Sequence changes in a nanobody against a heme-degrading protein from Selenomonadales

The target is a protein from a Selenomonadales bacterium, annotated as heme-degrading; the sequence used may be one domain of it. The site combines a helical face with D73, R76, R77 and Q80, a strand residue, Y103, and loop residues that include V69, S70, D105 and Q107, with V133 on another helix. It therefore offers charge, hydrogen-bonding groups and some greasy surface. The structures and the binding outcomes in this document all come from computation; none has been measured.

Target sequence: MDNITLALAKKIADYAEATVAGEYGRKPFSVAVCDKDGFLVLFHKLDGAKLLTISLTPNKAYTAARMGVSTADFLRRLQQENLNIAYFADDKFVAMPGGVPVYNDKQQVIGAVGIGGLKEDGEVAAKVAAAVVHL

The binder is a nanobody of 121 residues, numbered sequentially along the chain. Its first and second binding loops (CDR1 and CDR2) supply most of the contacts, and the third (CDR3) adds hydrogen bonds to Q107 of the target. Each candidate below is compared with the template, the best design at that point.

Starting binder sequence: QVQLQESGGGLVQAGGSLRLSCAASGRIFSINSIGWFRQAPGTEREFVAAIIWSAERTYYADSVKGRFTISIDKAKNTVYLQMNSLKPEDTAVYYCAARVAGSSSNDYDYWGQGTQVTVSS

Predicted structure:
């Protein structure tokens, strides 16, 4: 697979919802899945998820796909190198943890997942992205 | 711009275990993935395992699946290869290598100097 399909994106979203319900207390949140170029494939806003997550969560997935790194690692880079995110010249870039790239069997990015609305956004996104190989 | 240093090689009996370390320095944020490769005398260098730095997705050669585990400690910028149930055919020089952003190819551009692993029967 060289690009995320809607069928896979649905499985990713279902897994994220099950993971949060089982391990993180059934908190409301949003999940986004984008393709390798950062175009949105799927977005689920669970009932009660905050308005902020509508833009932020897709932008986490977008940033992760475009940069090829998690948004948590992007934040760490900005801080350690004293960079402003605006220097990257893309208004959709965000450095809030919760975006993680998804890879195929050939170490190629096929898309990304974004999680928004949880303190554990980064941890959940990483766990979901790691599980994709089993879906 | 990326420097890699292996450690942890040595002599071990068949069925034993070793843990290799690959310490990375320099432009750490340019690293896409770290791979382990091995080469025995008279053979081509072969892929063993890899880990995507940021996503921590892992990859294994069929010959080592279930016996070897690759992991990363991002706080220490170090990748580990835990090698269990070692066999004489695992005897080789083990190299870690980095694939970085902005490379003109998908090849690994930076290599360590290697660490010898010898598994006696």
């Amino acid at each position: 697979m060289d690009n995320i399909t809607l069928a896979l994106a649905k499985k990713i979203a279902d897994y994220a919802e099950a993971t949060v319900a089982g391990e993180y207390g059934r908190k409301p949140f949003s999940v986004a899945v984008c393709d390798k170029d950062g175009f949105l494939v799927l977005f689920h806003k669970l009932d009660g998820a905050k308005l902020l997550t509508i833009s932020l969560t897709p932008n986490k997935a977008y940033t992760a796909a475009r940069m090829g790194v998690s948004t948590a690692d992007f934040l760490r880079r900005l801080q350690q190198e004293n960079l402003n995110i605006a220097y990257f010249a893309d208004d959709k870039f965000v450095a809030m943890p919760g975006g993680v790239p998804v890879y195929n069997d050939k170490q190629q990015v096929i898309g990304a997942v974004g999680i928004g609305g949880l303190k554990e956004d980064g941890e959940v996104a990483a766990k979901v992205a790691a599980a994709v190989v089993h879906l | 711009q990326v420097q890699l240093q292996e450690s942890g090689g040595g002599l071990v009996q068949a069925g034993g275990s070793l843990r290799l370390s690959c310490a990375a320095s320099g432009r750490i944020f340019s690293i896409n993935s770290i791979g382990w490769f091995r080469q025995a005398p008279g053979t081509e260098r072969e892929f063993v395992a890899a880990i995507i730095w940021s996503a921590e997705r892992t990859y294994y050669a069929d010959s080592v699946k279930g016996r070897f585990t690759i992991s990363i400690d991002k706080a220490k910028n170090t990748v580990y290869l835990q090698m269990n149930s070692l066999k004489p055919e695992d005897t080789a020089v083990y190299y870690c290598a980095a694939r970085v952003a902005g490379s003109s190819s998908n090849d690994y551009d930076y290599w360590g100097q290697g660490t010898q692993v010898t598994v006696s029967s």

1. The first candidate is S54R/R57N/Y59S/R99K. In the template, S54 hydrogen-bonds to target S70 and D73, R57 forms a salt bridge with D105 and packs on V133, Y59 packs on D105 and Q107, and R99 hydrogen-bonds to Q107. As far as binding the target goes, S54R/R57N/Y59S/R99K is predicted to be strongly detrimental. The model finds no dependable placement, so the new contacts cannot be read. One likely factor is the long, charged R54 in place of a small serine. The template stands.

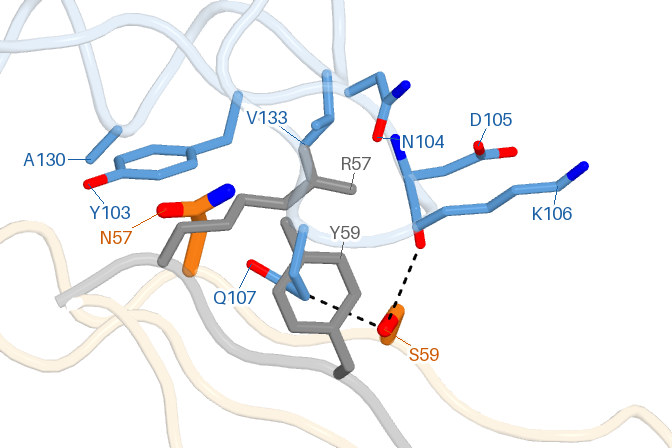
The close-up shows R57N and Y59S near target residues Y103, N104, D105, K106, Q107, A130 and V133, with old side chains gray, new ones orange and target residues blue. Dashes in these pictures mark polar contacts in a single prediction; some don't hold up in repeat predictions, and the text doesn't count them.

2. The next candidate is I52L/R99K. I52, in CDR2, packs on target Y103 and Q107; R99, in CDR3, hydrogen-bonds to Q107. With I52L/R99K, this binder is predicted to grip the target worse, by a plain margin. L52 keeps both of the contacts of I52, while K99 only grazes Q107 and F29 of the binder loses its packing on R76. These contacts do not show which replacement is responsible. The template is unchanged.

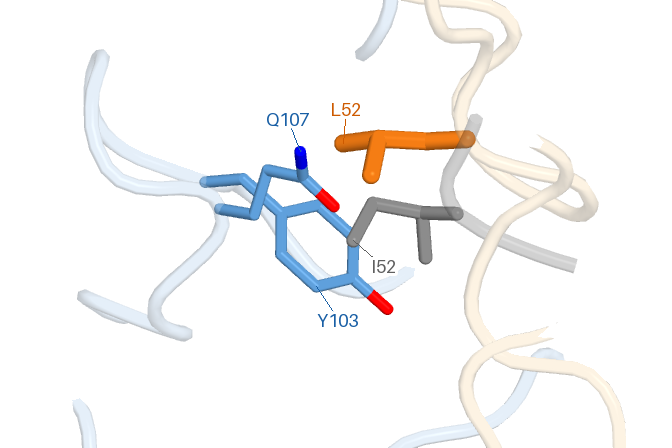
The close-up shows I52L beside target residues Y103 and Q107.

3. This candidate carries F29Y/I52H/S54K/Y59A. F29, in CDR1, packs on target R76, R77 and Q80; I52 packs on Y103 and Q107; S54 hydrogen-bonds to S70 and D73; Y59 packs on D105 and Q107. In the F29Y/I52H/S54K/Y59A variant, predicted recognition of the target is far poorer than in the running best. No trustworthy pose emerges. H52 is more polar than the greasy isoleucine it replaces, which may contribute, but four changes arrive together. The template stays.

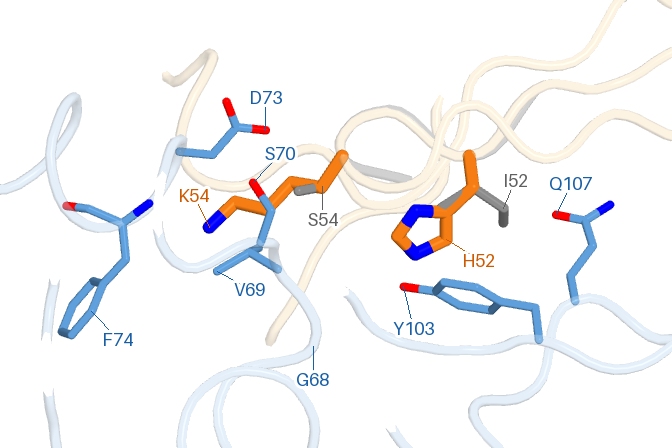
The close-up shows S54K and I52H, with the variant laid onto the earlier design's pose, near target residues G68, V69, S70, D73, F74, Y103 and Q107.

4. Here the replacements are S33Q/S54N. S33, in CDR1, hydrogen-bonds to target Q107, and S54 packs on V69 while hydrogen-bonding to S70 and D73. What S33Q/S54N does to binding is weaken it severely, according to the model. The complex has no reliable placement, so the fate of these hydrogen bonds is unknown. Both new side chains are polar but larger than serine, so limited room is a plausible reason. The template is kept.

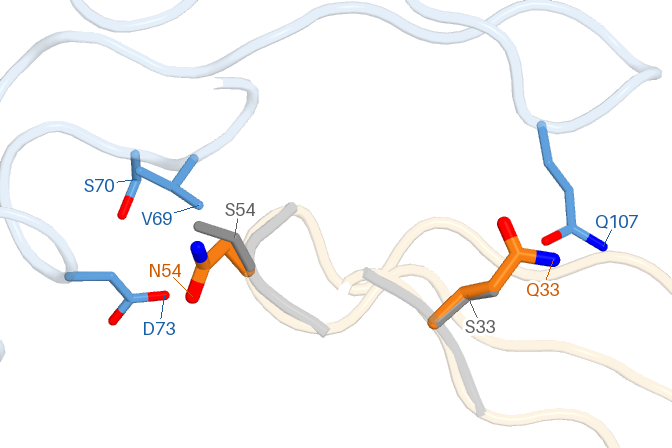
The close-up shows S54N and S33Q, with the variant laid onto the earlier design's pose, near target residues V69, S70, D73 and Q107.

5. The candidate S33P/I34M/I52L/R57N alters S33, which hydrogen-bonds to target Q107; I34, which has no steady target contact; I52, which packs on Y103 and Q107; and R57, which pairs with D105. With S33P/I34M/I52L/R57N, binding is predicted to weaken greatly. P33 packs on Q107, L52 keeps its contacts, and N57 moves to A130, packing there and hydrogen-bonding to its backbone. N32 gains a hydrogen bond to Y103, but S54 loses its hydrogen bond to the S70 side chain, A55 its packing on Y103, and Y59 its hydrogen bond to N104. Part of the cost may be that proline has no side-chain group to replace the serine hydroxyl. The template remains.

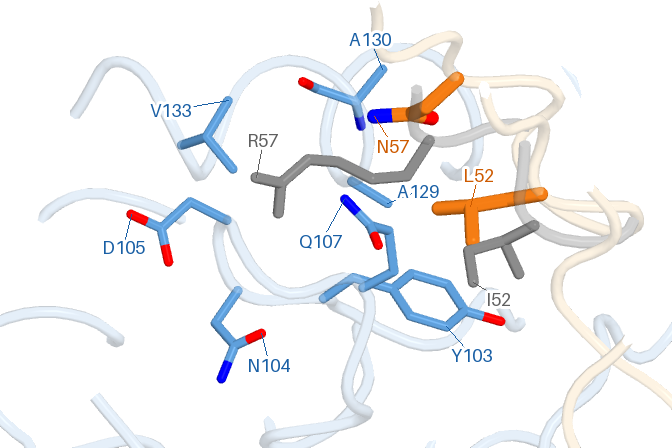
The close-up shows R57N and I52L near target residues Y103, N104, D105, Q107, A129, A130 and V133.

6. Both replacements in R99K/S105T lie in CDR3. R99 hydrogen-bonds to target Q107, and S105 has no steady contact with the target. According to the prediction, the R99K/S105T variant binds the target better than the running best, by a plain margin. K99 has only a marginal contact with Q107, and T105 still touches nothing steadily, so the contacts do not explain the gain. This candidate becomes the template.

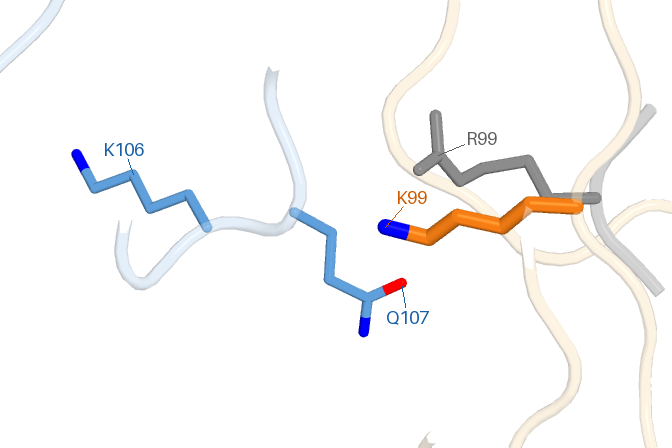
The close-up shows R99K near target residues K106 and Q107.

7. The candidate N32V/I52L, built on the new template, changes N32, which has no steady target contact, and I52, which packs on Y103 and Q107. As far as binding the target goes, N32V/I52L is predicted to be highly detrimental. V32 packs on Y103, L52 repeats the contacts of I52, and R27 gains a salt bridge with E81. Against this, S54 loses V69, A55 loses Y103, and R57 loses its hydrogen bond to the N104 backbone. The disturbed CDR2 may outweigh the gains in CDR1. The template holds.

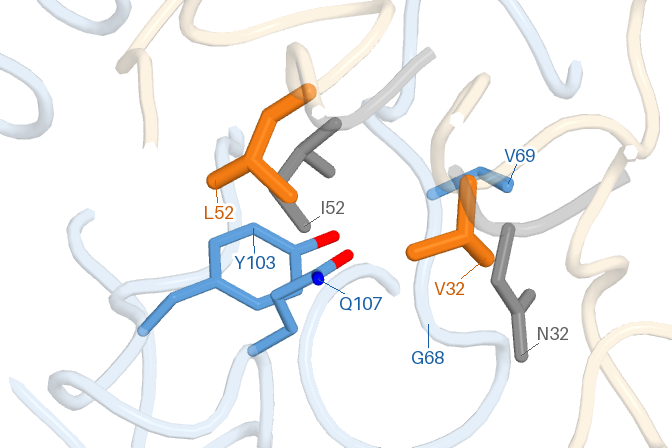
The close-up shows I52L and N32V near target residues G68, V69, Y103 and Q107.

8. The replacements S54T/R57A both fall in CDR2. S54 packs on target V69 and hydrogen-bonds to S70 and D73; R57 hydrogen-bonds to the backbone of Y103 and N104, pairs with D105 and packs on V133. With S54T/R57A, this binder is predicted to grip the target much worse. T54 keeps the contacts of S54 and adds packing on P101 and Y103, and K74 no longer sits close to the like-charged R76. A57, however, only brushes A130. Alanine offers neither charge nor a polar side chain, a likely source of the loss. The template does not change.

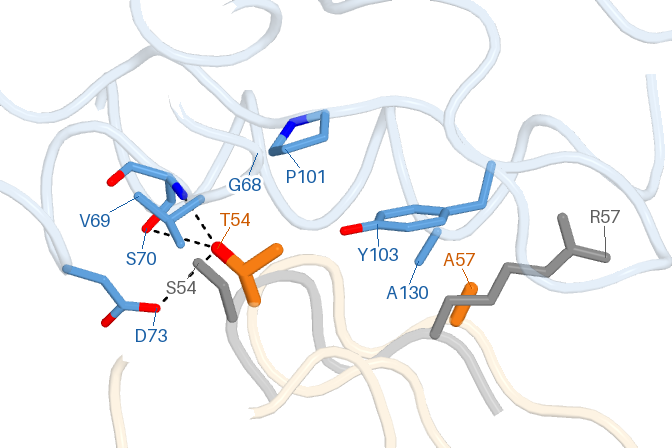
The close-up shows S54T and R57A near target residues G68, V69, S70, D73, P101, Y103 and A130.

9. Next comes F29R/I52T/K99P/N106F. F29 packs on target R76, R77, Q80 and E81, I52 packs on Y103 and Q107, K99 lightly touches Q107, and N106 has no steady contact. In the F29R/I52T/K99P/N106F variant, recognition of the target is predicted to be far poorer than in the running best. The modelled pose is too uncertain to interpret. Placing R29 near R76 and R77 probably invites repulsion between like charges. The template stays in place.

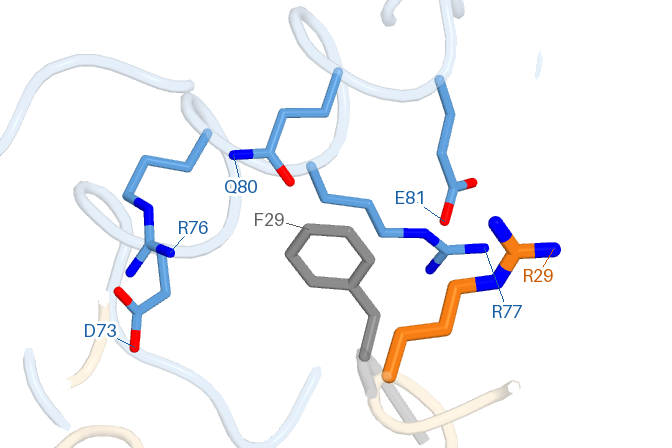
The close-up shows F29R, with the variant laid onto the earlier design's pose, near target residues D73, R76, R77, Q80 and E81.

10. The candidate S33D/I52M replaces S33, which hydrogen-bonds to target Q107, and I52, which packs on Y103 and Q107. What S33D/I52M does to binding is weaken it, and the predicted loss is large. No firm pose is available to show new contacts. D33 brings a negative charge to a spot where a small neutral hydroxyl met Q107, which may be unfavorable. The template is retained.

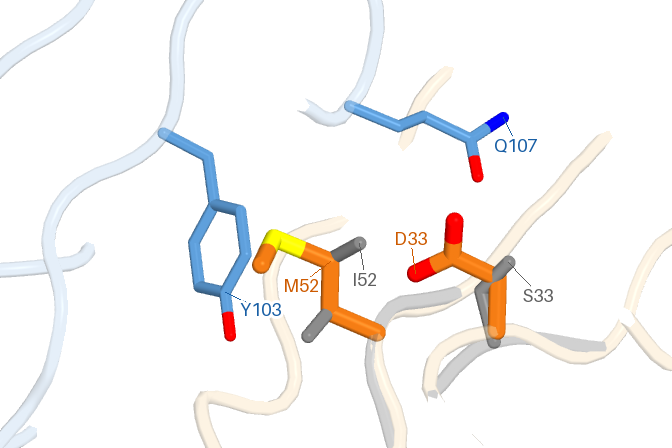
The close-up shows I52M and S33D, with the variant laid onto the earlier design's pose, near target residues Y103 and Q107.

11. In A50I/I52W/S54D/Y108T, the old A50 barely reaches target Q107, I52 packs on Y103 and Q107, S54 hydrogen-bonds to S70 and D73, and Y108 hydrogen-bonds to Q107. With A50I/I52W/S54D/Y108T, binding is expected to weaken greatly. The model again gives no placement worth reading. D54 would bring a negative charge towards the like-charged D73, one probable problem among several changes. The template carries on.

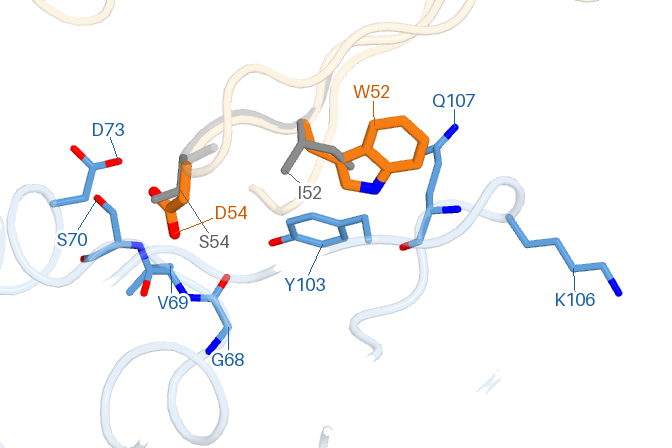
The close-up shows S54D and I52W, with the variant laid onto the earlier design's pose, near target residues G68, V69, S70, D73, Y103, K106 and Q107.

12. The candidate I28T/F29Y/A55T/R57N changes I28, which has no steady target contact; F29, which packs on R76, R77, Q80 and E81; A55, which packs on Y103; and R57, which pairs with D105. According to the prediction, the I28T/F29Y/A55T/R57N variant binds the target better than the running best, by a plain margin. The pose shifts. T28 hydrogen-bonds to R76, Y29 adds packing on D73 and a hydrogen bond to E81, T55 packs on A129 and A130, and N57 packs on A130 and hydrogen-bonds to its backbone. R27 gains a salt bridge with E81, while S54 loses its contacts with V69 and S70. New polar contacts with the charged helix probably help. This candidate is the new template.

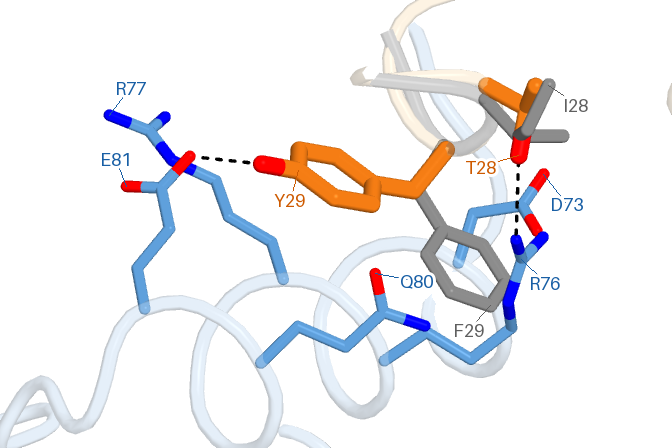
The close-up shows F29Y and I28T, with the old binder laid onto the new pose, near target residues D73, R76, R77, Q80 and E81.

13. The replacements N32V/Y59Q start from the shifted pose. N32 has only marginal contact with target G68, V69 and Y103; Y59 packs on D105 and Q107 and hydrogen-bonds to the N104 backbone. As far as binding the target goes, N32V/Y59Q is predicted to be beneficial, by a plain margin. V32 packs on Y103, Q59 hydrogen-bonds to the D105 backbone, and K99 gains a hydrogen bond to Q107. A greasy valine against an aromatic ring is a reasonable match, though the two replacements are not separated. This candidate takes over as the template.

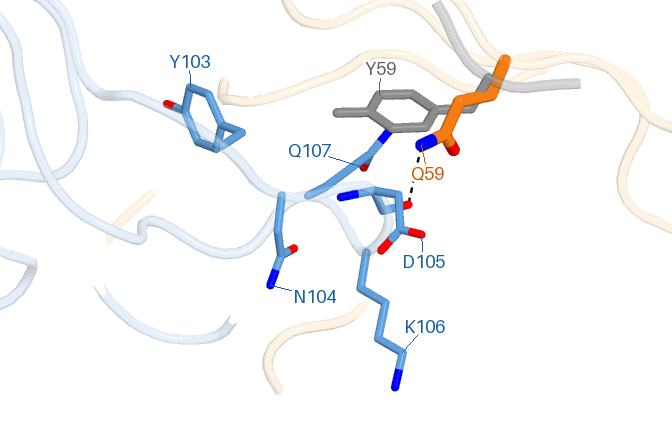
The close-up shows Y59Q near target residues Y103, N104, D105, K106 and Q107.

14. The candidate Y29N/Y108H replaces Y29, which packs on target D73, R76, R77, Q80 and E81 and hydrogen-bonds to E81, and Y108, which hydrogen-bonds to Q107. With Y29N/Y108H, this binder is predicted to grip the target far worse. The pose cannot be trusted, so no new contacts can be assigned. N29 lacks the large aromatic ring that covers the helix, a likely reason for the loss. The template is untouched.

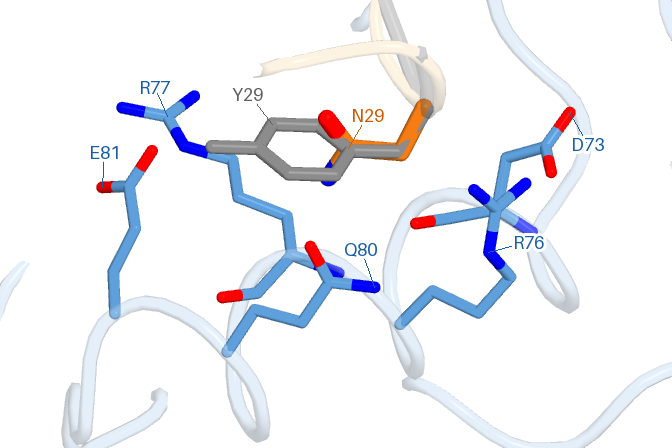
The close-up shows Y29N, with the variant laid onto the earlier design's pose, near target residues D73, R76, R77, Q80 and E81.

15. The candidate Y29F/S54F/T55S/N57K changes Y29, with the same helix contacts; S54, which now only skims S70, V100, P101, Y103 and A126; T55, which packs on A129 and A130; and N57, which packs on A130 and hydrogen-bonds to its backbone. In the Y29F/S54F/T55S/N57K variant, predicted recognition of the target is far poorer than in the running best. The new contacts remain unresolved. F29 keeps the ring but lacks the hydroxyl needed for a side-chain hydrogen bond to E81, which may be part of the cost. The template is not replaced.

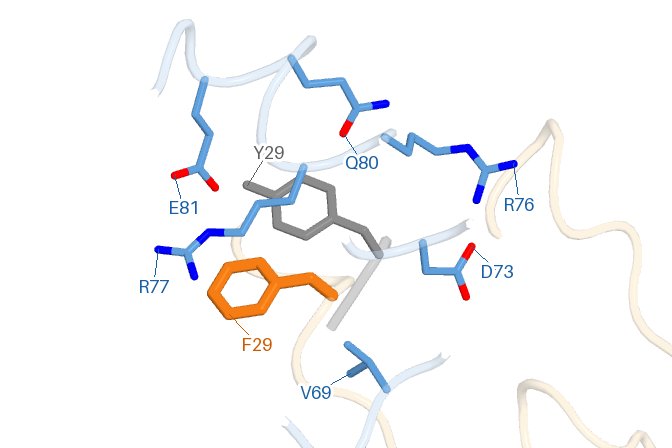
The close-up shows Y29F near target residues V69, D73, R76, R77, Q80 and E81.

The best design overall is therefore candidate 13, which combines I28T, F29Y, N32V, A55T, R57N, Y59Q, R99K and S105T. It is predicted to bind far better than the starting binder, with a confidently modelled interface.

Final binder sequence: QVQLQESGGGLVQAGGSLRLSCAASGRTYSIVSIGWFRQAPGTEREFVAAIIWSTENTQYADSVKGRFTISIDKAKNTVYLQMNSLKPEDTAVYYCAAKVAGSSTNDYDYWGQGTQVTVSS

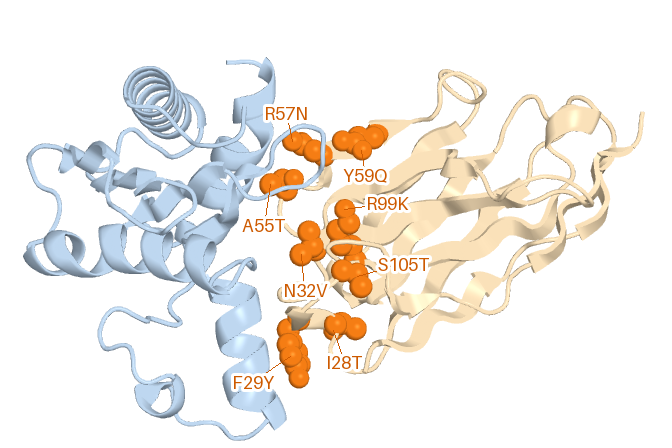
The whole final complex is shown with the target pale blue, the binder pale orange and the side chains that differ from the start as orange spheres.

What this target wants from a binder

The predictions favor a CDR1 that covers the charged helix. Position 29 suits a large aromatic side chain, with tyrosine packing across D73, R76, R77, Q80 and E81; F29Y also appears in a losing group, so its benefit depends on context. R27 and T28 add polar contacts to E81 and R76. V32 packs on Y103, but N32V loses alongside I52L and wins alongside Y59Q.

Positions 33 and 52 are best left alone: S33 hydrogen-bonds to Q107, I52 packs on Y103 and Q107, and every group that changes either one loses. The same is true of S54, even though its contacts fade in the final pose. Bulk or charge there is a poor bet, although no replacement was tested by itself.

In the rest of CDR2, T55 and N57 suit the surface around A129 and A130 in the shifted pose. R57N fails in two earlier groups, so it should not be treated as a gain in itself. Q59 can replace the tyrosine while still hydrogen-bonding to the target backbone; the groups with serine or alanine there lose. In CDR3, K99 is acceptable and can reach Q107, while Y108 is better kept. The features to avoid are added positive charge facing R76 and R77, negative charge near D73, and loss of the aromatic ring at position 29.